Substitutions in a minibinder against a Corynebacterium death-on-curing family protein

The target was a death-on-curing family protein from Corynebacterium.

Target sequence: MDIRQVFSLEVIKPLLEELGFVARDWGLVDAALQPPFSTFGGHEFYPDAFSKTAALISSIEDGHPFIDGNKRVGLYLATLMLKAHGLDSFRVPDDEFFDILCRSARGELDVGEIAALLRRHFPSTPGWS

Starting binder: MSEEDVDPEEVERVKEEAREVLRRYREALRRRFGPDEGDDREDYVRYIRKAPRVLIKLLGPIEASLEEKRELIEELREIIEELE

Structure prediction before any mutation:
């Protein structure tokens, strides 16, 4: 299964509509879904789960593509992104996840900072992939 | 009863049941936590985080058996009961 397909508008739109979220413009939502999968020279700009999740949170919060509930959408999609990479999002404490979402919504965290805040809750595996 | 002998009417009933329980979940969250812009309550994170596994399998492109979907519906009902 391709994680990029999971986060396509075709998949995400029916999910969010069923949950009752109202987009200002689904084109804005589509645009907000793209940054996690950005490439440069054929290589992903955000190659790991934490950087992708951080980019997604930042993109939703900055783009503000929904009438209401942008923080909640960011949480749903962030949780889904971590799960799609086989990670248990519950390793991040509730209060810390909430702080990340709120600070991101206020523009207080960049992608690198969000990724670091998430990553520290997951044991590192030596990287020889 | 084999997973391969799924009655089309039963599939539709499970889909409708899933939609109803999702509606209840959405309403329970809104009733408990209110609109997003006024919500600074960190405990909504706990309840929202329980749902994504359930939601992706109920609504997502990943095929789930009818029996698995029924189990996920019950799991979501338990989350709703905690919210209410």

Binding was never measured; all structures and outcomes below came from a structure prediction model.

(1) Tyr25Ala + Pro35Lys + Asp40Tyr. In the starting binder, the first incumbent, Tyr25 of helix 1 lay against target Leu19 and hydrogen-bonded to target Tyr76. Loop residues Pro35 and Asp40 only grazed the target. Under this variant, predicted interaction was strongly disfavoured. No reliable pose emerged, possibly because alanine supplied neither the ring nor the hydroxyl of Tyr25.

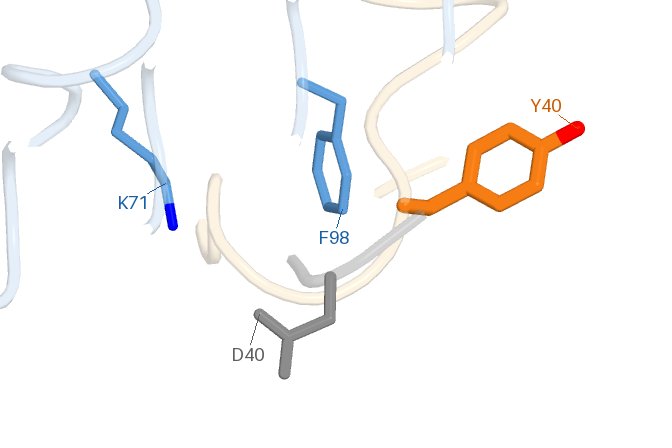
Asp40Tyr near target Lys71 and Phe98, overlaid on the earlier pose, with the old side chain gray, the new orange and target residues blue. Here and below, any dashes link polar atoms that lie close in one sampled model; the text counts only contacts that most of the models share.

(2) Tyr25Arg + Phe33Ile + Ile48Leu + Leu59Met. Besides Tyr25, this altered the peripheral Phe33 and two helix 2 residues: Ile48, against target Leu75 and Tyr76, and Leu59, against target Leu15 and Glu18. For this set, predicted binding was lower. The binder could not be placed confidently; charged arginine may have suited the nonpolar Leu19 surface poorly.

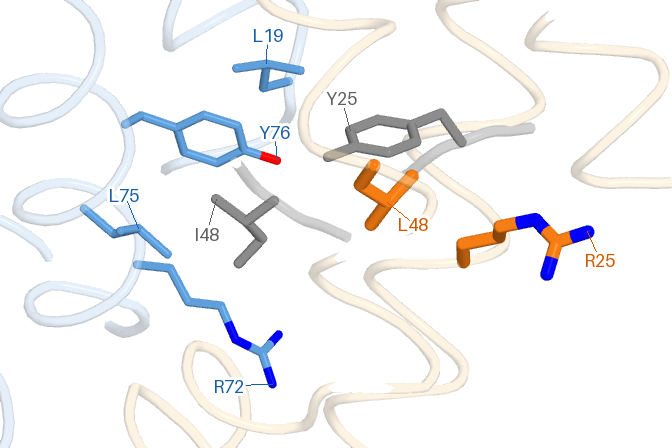
Ile48Leu and Tyr25Arg, overlaid on the earlier pose, with target Leu19, Arg72, Leu75 and Tyr76.

(3) Phe33Thr + Lys50Met + Ala51Asp. Lys50 rested on target Phe90, while Phe33 and Ala51 brushed target Arg72 and Tyr76, respectively. The substitutions made predicted binding far weaker and left the pose uncertain. The modest original contacts did not explain this, although a carboxylate at position 51 may have been costly to bury.

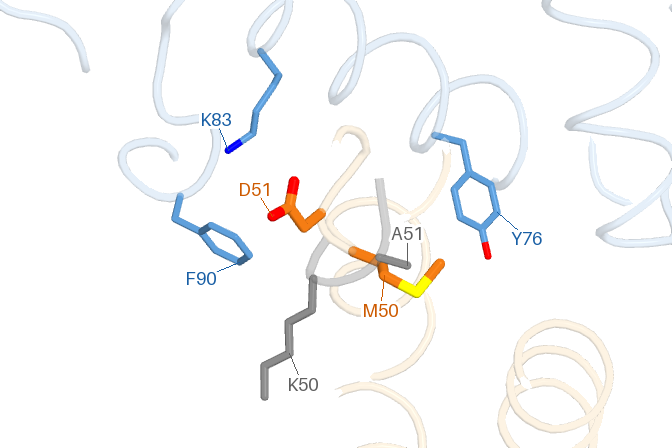
Ala51Asp and Lys50Met, overlaid on the earlier pose, with target Tyr76, Lys83 and Phe90.

(4) Tyr25Ala + Arg49Trp + Leu55Met. Arg49 lay along target Leu75, Phe90 and Phe97, hydrogen-bonded to the Ser89 and Val92 backbone and formed a salt bridge with Asp94. Leu55, like Tyr25, contacted target Leu19 and Tyr76. The model expected binding to fall. No dependable pose remained; tryptophan presumably could not reproduce the polar network of Arg49, and the Tyr25 ring was also gone.

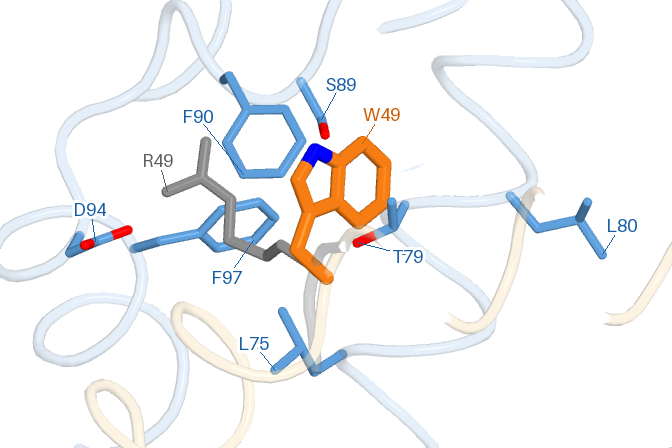
Arg49Trp, overlaid on the earlier pose, with target Leu75, Phe90, Asp94, Phe97 and neighbours.

(5) Tyr44Trp + Arg53Gln + Leu59Phe. Tyr44 contacted target Arg72, Leu75 and Phe98, Arg53 sat beside the like-charged target Lys83, and Leu59 met target Leu15 and Glu18. Under this variant, predicted interaction was strongly favoured, and it became the incumbent. Trp44 reached target Leu75, Asp94, Phe97, Phe98 and Leu101. Gln53 hydrogen-bonded to target Asp88 and Ser89, and Phe59 kept only the Glu18 contact. Wider hydrophobic coverage and relief of repulsion were both plausible contributors.

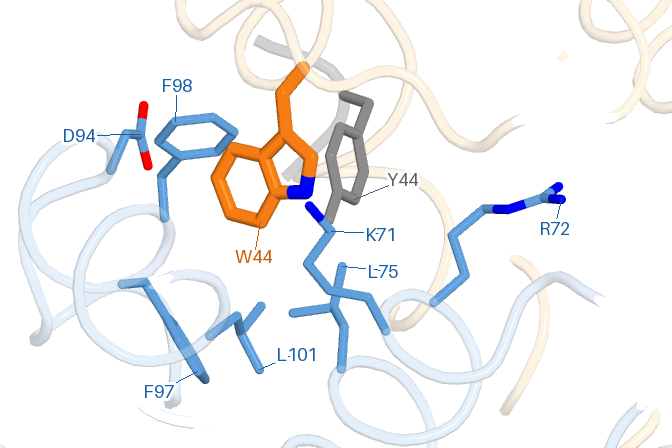
Tyr44Trp with target Leu75, Phe97, Phe98, Leu101 and neighbours.

(6) Asp40Glu + Arg49Lys + Pro52Leu. Asp40 skimmed target Phe98, Arg49 bridged to target Asp94, and Pro52 lay on target Leu75, Tyr76 and Thr79. For this combination, modelled binding was lower. Lys49 preserved the salt bridge and backbone hydrogen bonds, Leu52 met target Thr79 and Leu80, and Glu40 stayed marginal. Binder Asp39 lost a salt bridge to target Lys71, but the contacts offered no clear cause.

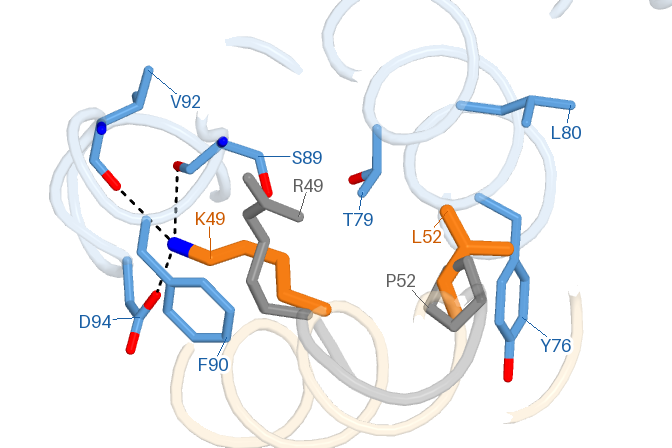
Arg49Lys and Pro52Leu with target Thr79, Leu80, Phe90, Asp94 and neighbours, the old binder overlaid on the new pose.

(7) Val45Ile + Arg49Lys + Pro52Leu + Phe59Leu. The same pair at 49 and 52 was joined by changes to Val45, which contacted target Asp94, and Phe59, which contacted target Glu18. Together they made predicted binding far weaker. Ile45 and Leu59 each touched more target residues, yet binder Arg19 lost its salt bridge to target Glu18. The bulkier Ile45 may have altered how helix 2 sat, though the contacts left this unresolved.

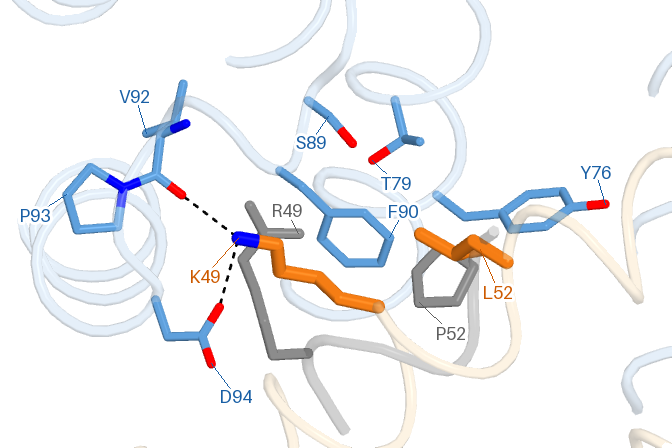
Arg49Lys and Pro52Leu with target Tyr76, Thr79, Phe90, Asp94 and neighbours.

(8) Arg49Lys + Pro52Leu + Ile56Val. Here the pair came with a substitution at Ile56, which lay on target Thr79 and Leu80. The model expected binding to rise, and this became the incumbent. Lys49 held target Asp94 and the Val92 backbone, Leu52 spanned target Tyr76, Thr79 and Leu80, and Val56 met target Lys83. Binder Tyr25 regained its hydrogen bond to target Tyr76. The pair evidently depended on context; the smaller valine perhaps made room for leucine one helical turn away.

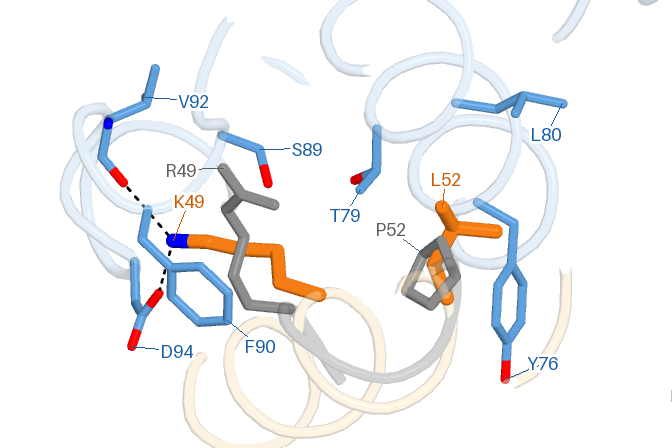
Arg49Lys and Pro52Leu with target Tyr76, Thr79, Leu80, Asp94 and neighbours, the old binder overlaid on the new pose.

(9) Gly34Lys + Leu52Glu + Gln53Lys. The backbone of loop residue Gly34 hydrogen-bonded to target Arg72, Leu52 covered target Tyr76, Thr79 and Leu80, and Gln53 hydrogen-bonded to target Lys83. Under this variant, predicted interaction was disfavoured. Lys53 gained a salt bridge with target Asp88, but Lys34 lost the backbone bond and Glu52 left Leu80. A charge on that largely nonpolar patch may have outweighed the new ion pair.

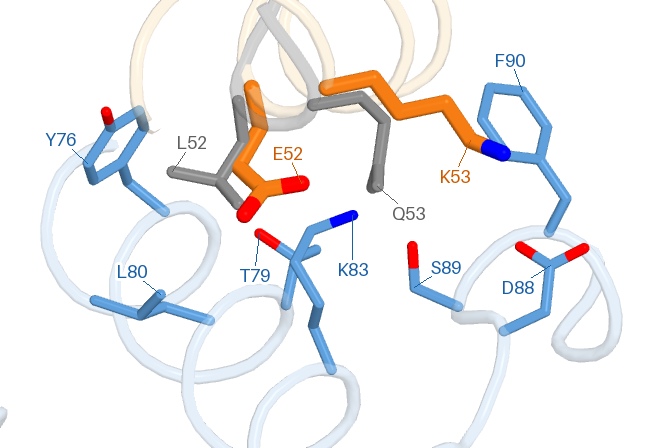
Leu52Glu and Gln53Lys with target Tyr76, Thr79, Leu80, Lys83, Asp88 and neighbours.

(10) Arg41Glu + Glu42Asp + Arg46Met. Arg41 grazed target Phe98, Glu42 lay on target Phe98 and the like-charged Asp95, and Arg46 paired with target Asp94. For this set, predicted binding was roughly steady, and the incumbent stood. Asp42 remained near Asp95 and hydrogen-bonded to its backbone, while Met46 gave up the salt bridge. That bridge was apparently dispensable or compensated, with binder Lys49 also serving Asp94.

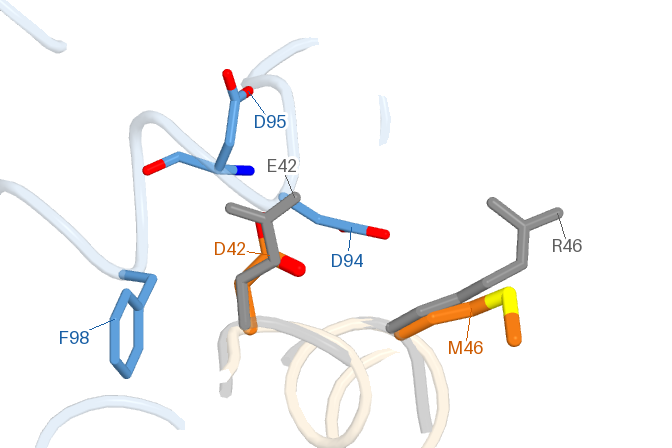
Glu42Asp and Arg46Met with target Asp94, Asp95 and Phe98.

(11) Tyr25Glu + Glu42Met + Pro61Asp. Tyr25 bonded to target Tyr76, Glu42 met target Asp95 and Phe98, and loop residue Pro61 nestled against target Met1, Val6 and Val11. The substitutions made predicted binding far weaker, with no trustworthy pose. Introducing acids at two largely nonpolar sites was a likely cause.

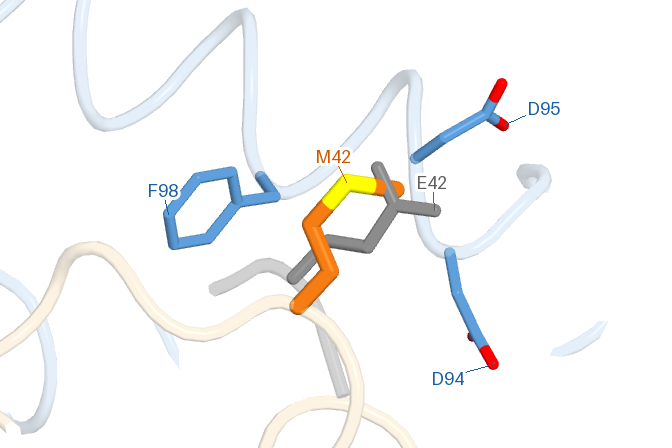
Glu42Met with target Asp94, Asp95 and Phe98.

(12) Arg19Ser + Asp36Gln + Val45Asn. Arg19 paired with target Glu18. Loop residue Asp36 paired with target Arg72 and hydrogen-bonded to the backbone from Asn70 to Arg72. Val45 lay against target Leu75, Asp94, Phe97 and Phe98. The model expected binding to fall sharply and could not position the binder reliably. Removing both charges while making a hydrophobic contact polar probably weakened several anchors at once.

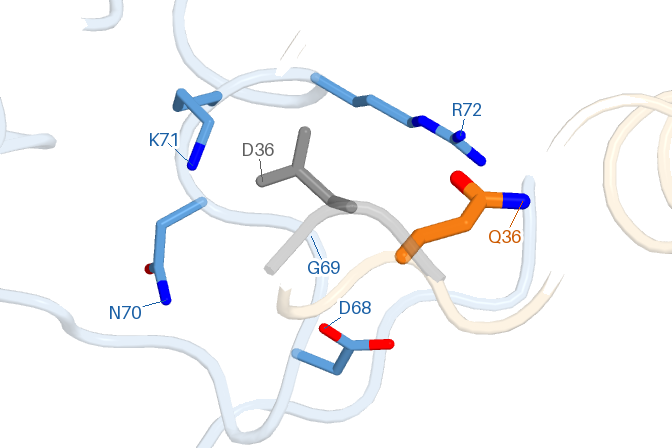
Asp36Gln, overlaid on the earlier pose, with target Asp68, Gly69, Asn70, Lys71 and Arg72.

(13) Pro35Glu + Glu42Arg + Ile48Gln. Pro35 brushed target Asp68 and Arg72, Glu42 met target Asp95 and Phe98, and Ile48 lay on target Arg72, Leu75 and Tyr76. Under this variant, predicted interaction was strongly disfavoured. Arg42 touched Asp95 without forming a salt bridge and left Phe98, while Gln48 kept only Arg72. Binder Tyr25 and Gly34 lost their hydrogen bonds. Poorer hydrophobic packing at the centre was a plausible reason.

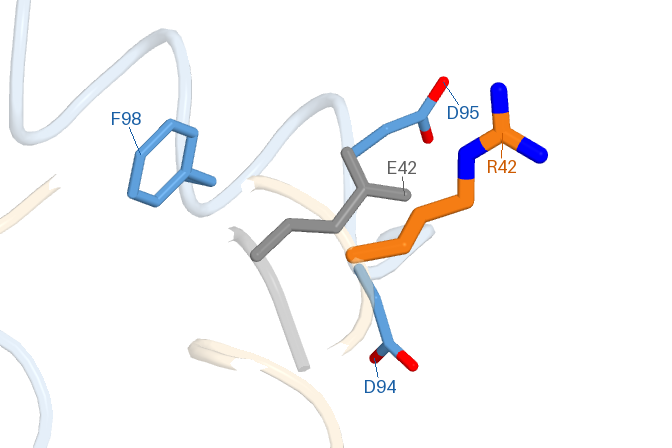
Glu42Arg with target Asp94, Asp95 and Phe98.

(14) Val45Arg + Lys49Met + Pro61Phe. Val45 contacted the target patch around Leu75 and Phe98, Lys49 held target Asp94 and the Val92 backbone, and Pro61 met target Met1, Val6 and Val11. For this combination, modelled binding was much lower. The pose shifted: Arg45 scarcely reached the target, Met49 made no polar bonds, and Phe61 met target Val6, Leu15 and Leu80. Arginine probably fitted the valine site badly, and methionine could not replace the lysine charge.

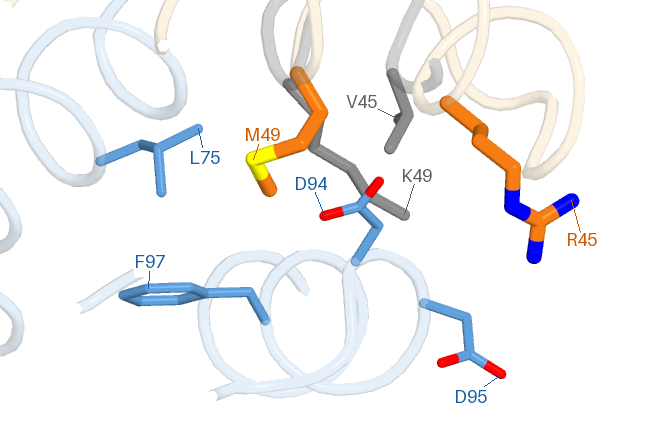
Lys49Met and Val45Arg with target Leu75, Asp94, Asp95 and Phe97, the old binder overlaid on the new pose.

(15) Glu42Leu + Trp44Tyr + Val45Ile. All three residues touched target Phe98, and Trp44 also covered target Lys71, Arg72, Leu75 and Leu101. The substitutions made predicted binding far weaker. Leu42 kept target Asp95 and Phe98, but Tyr44 retained only Arg72 and Ile45 only Phe98. This suggested that tryptophan and valine fitted the patch better, although neither was tested alone.

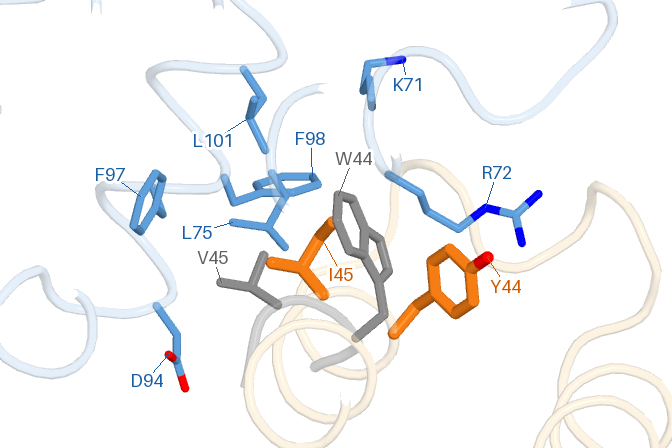
Trp44Tyr and Val45Ile with target Arg72, Leu75, Phe97, Phe98, Leu101 and neighbours.

(16) Leu22Val + Glu42Pro + Lys50Glu + Leu72Ala. Leu22 touched target Glu18, Glu42 met target Asp95 and Phe98, and Lys50 rested on target Phe90. Binder Leu72, in helix 3, made no consistent target contact. The model expected binding to rise, and this became the incumbent. Val22 met target Leu19, while Pro42 and Glu50 kept their predecessors' partners. Proline removed a like-charge pairing and may have suited the start of helix 2. Charge relief alone was an insufficient explanation, since Met42, Arg42 and Leu42 had all appeared in losing variants.

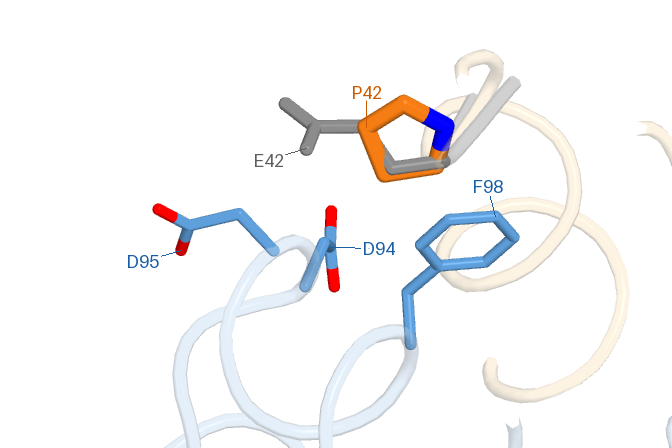
Glu42Pro with target Asp94, Asp95 and Phe98.

The best design was variant 16, which carried forward the substitutions of variants 5 and 8. It had a confidently modelled interface and far better predicted binding than the start.

Final binder: MSEEDVDPEEVERVKEEAREVVRRYREALRRRFGPDEGDDRPDWVRYIKEALQVLVKLFGPIEASLEEKREAIEELREIIEELE

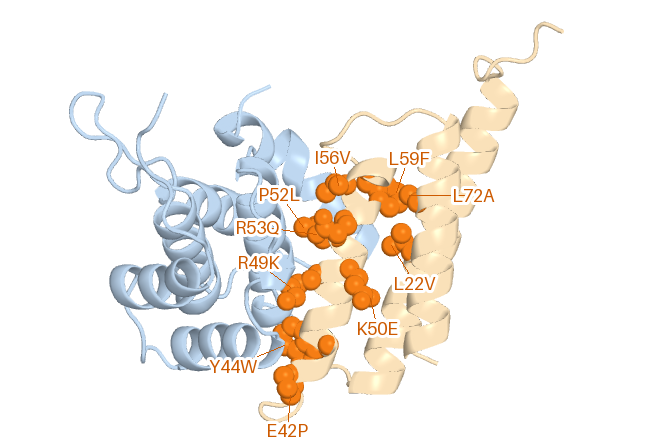
The final complex, with the target pale blue, the binder pale orange and side chains differing from the start as orange spheres.

Although no substitution was tested singly, the predictions favoured a hydrophobic face on binder helix 2. It comprised a large aromatic at 44 and a compact valine at 45 against target Leu75 and Phe98, isoleucine at 48 against target Leu75 and Tyr76, and leucine at 52, accompanied by valine at 56, against target Tyr76, Thr79 and Leu80. Around this face, they favoured a long basic residue at 49 for target Asp94 and the Val92 backbone, a neutral polar residue at 53 beside target Lys83, and proline at 42.

Beyond that helix, the predictions favoured keeping Tyr25 for target Leu19 and Tyr76, Arg19 for target Glu18, and Pro61 for target Met1, Val6 and Val11. Target Arg72 was served by Gly34 and a loop acid, Asp36 earlier and Glu37 in the final model. The changes to avoid, judging by the combinations that fared worse, were replacing Tyr25, placing polar or charged side chains at 45, 48, 51, 52 or 61, enlarging Val45, and removing the positive charge at 49.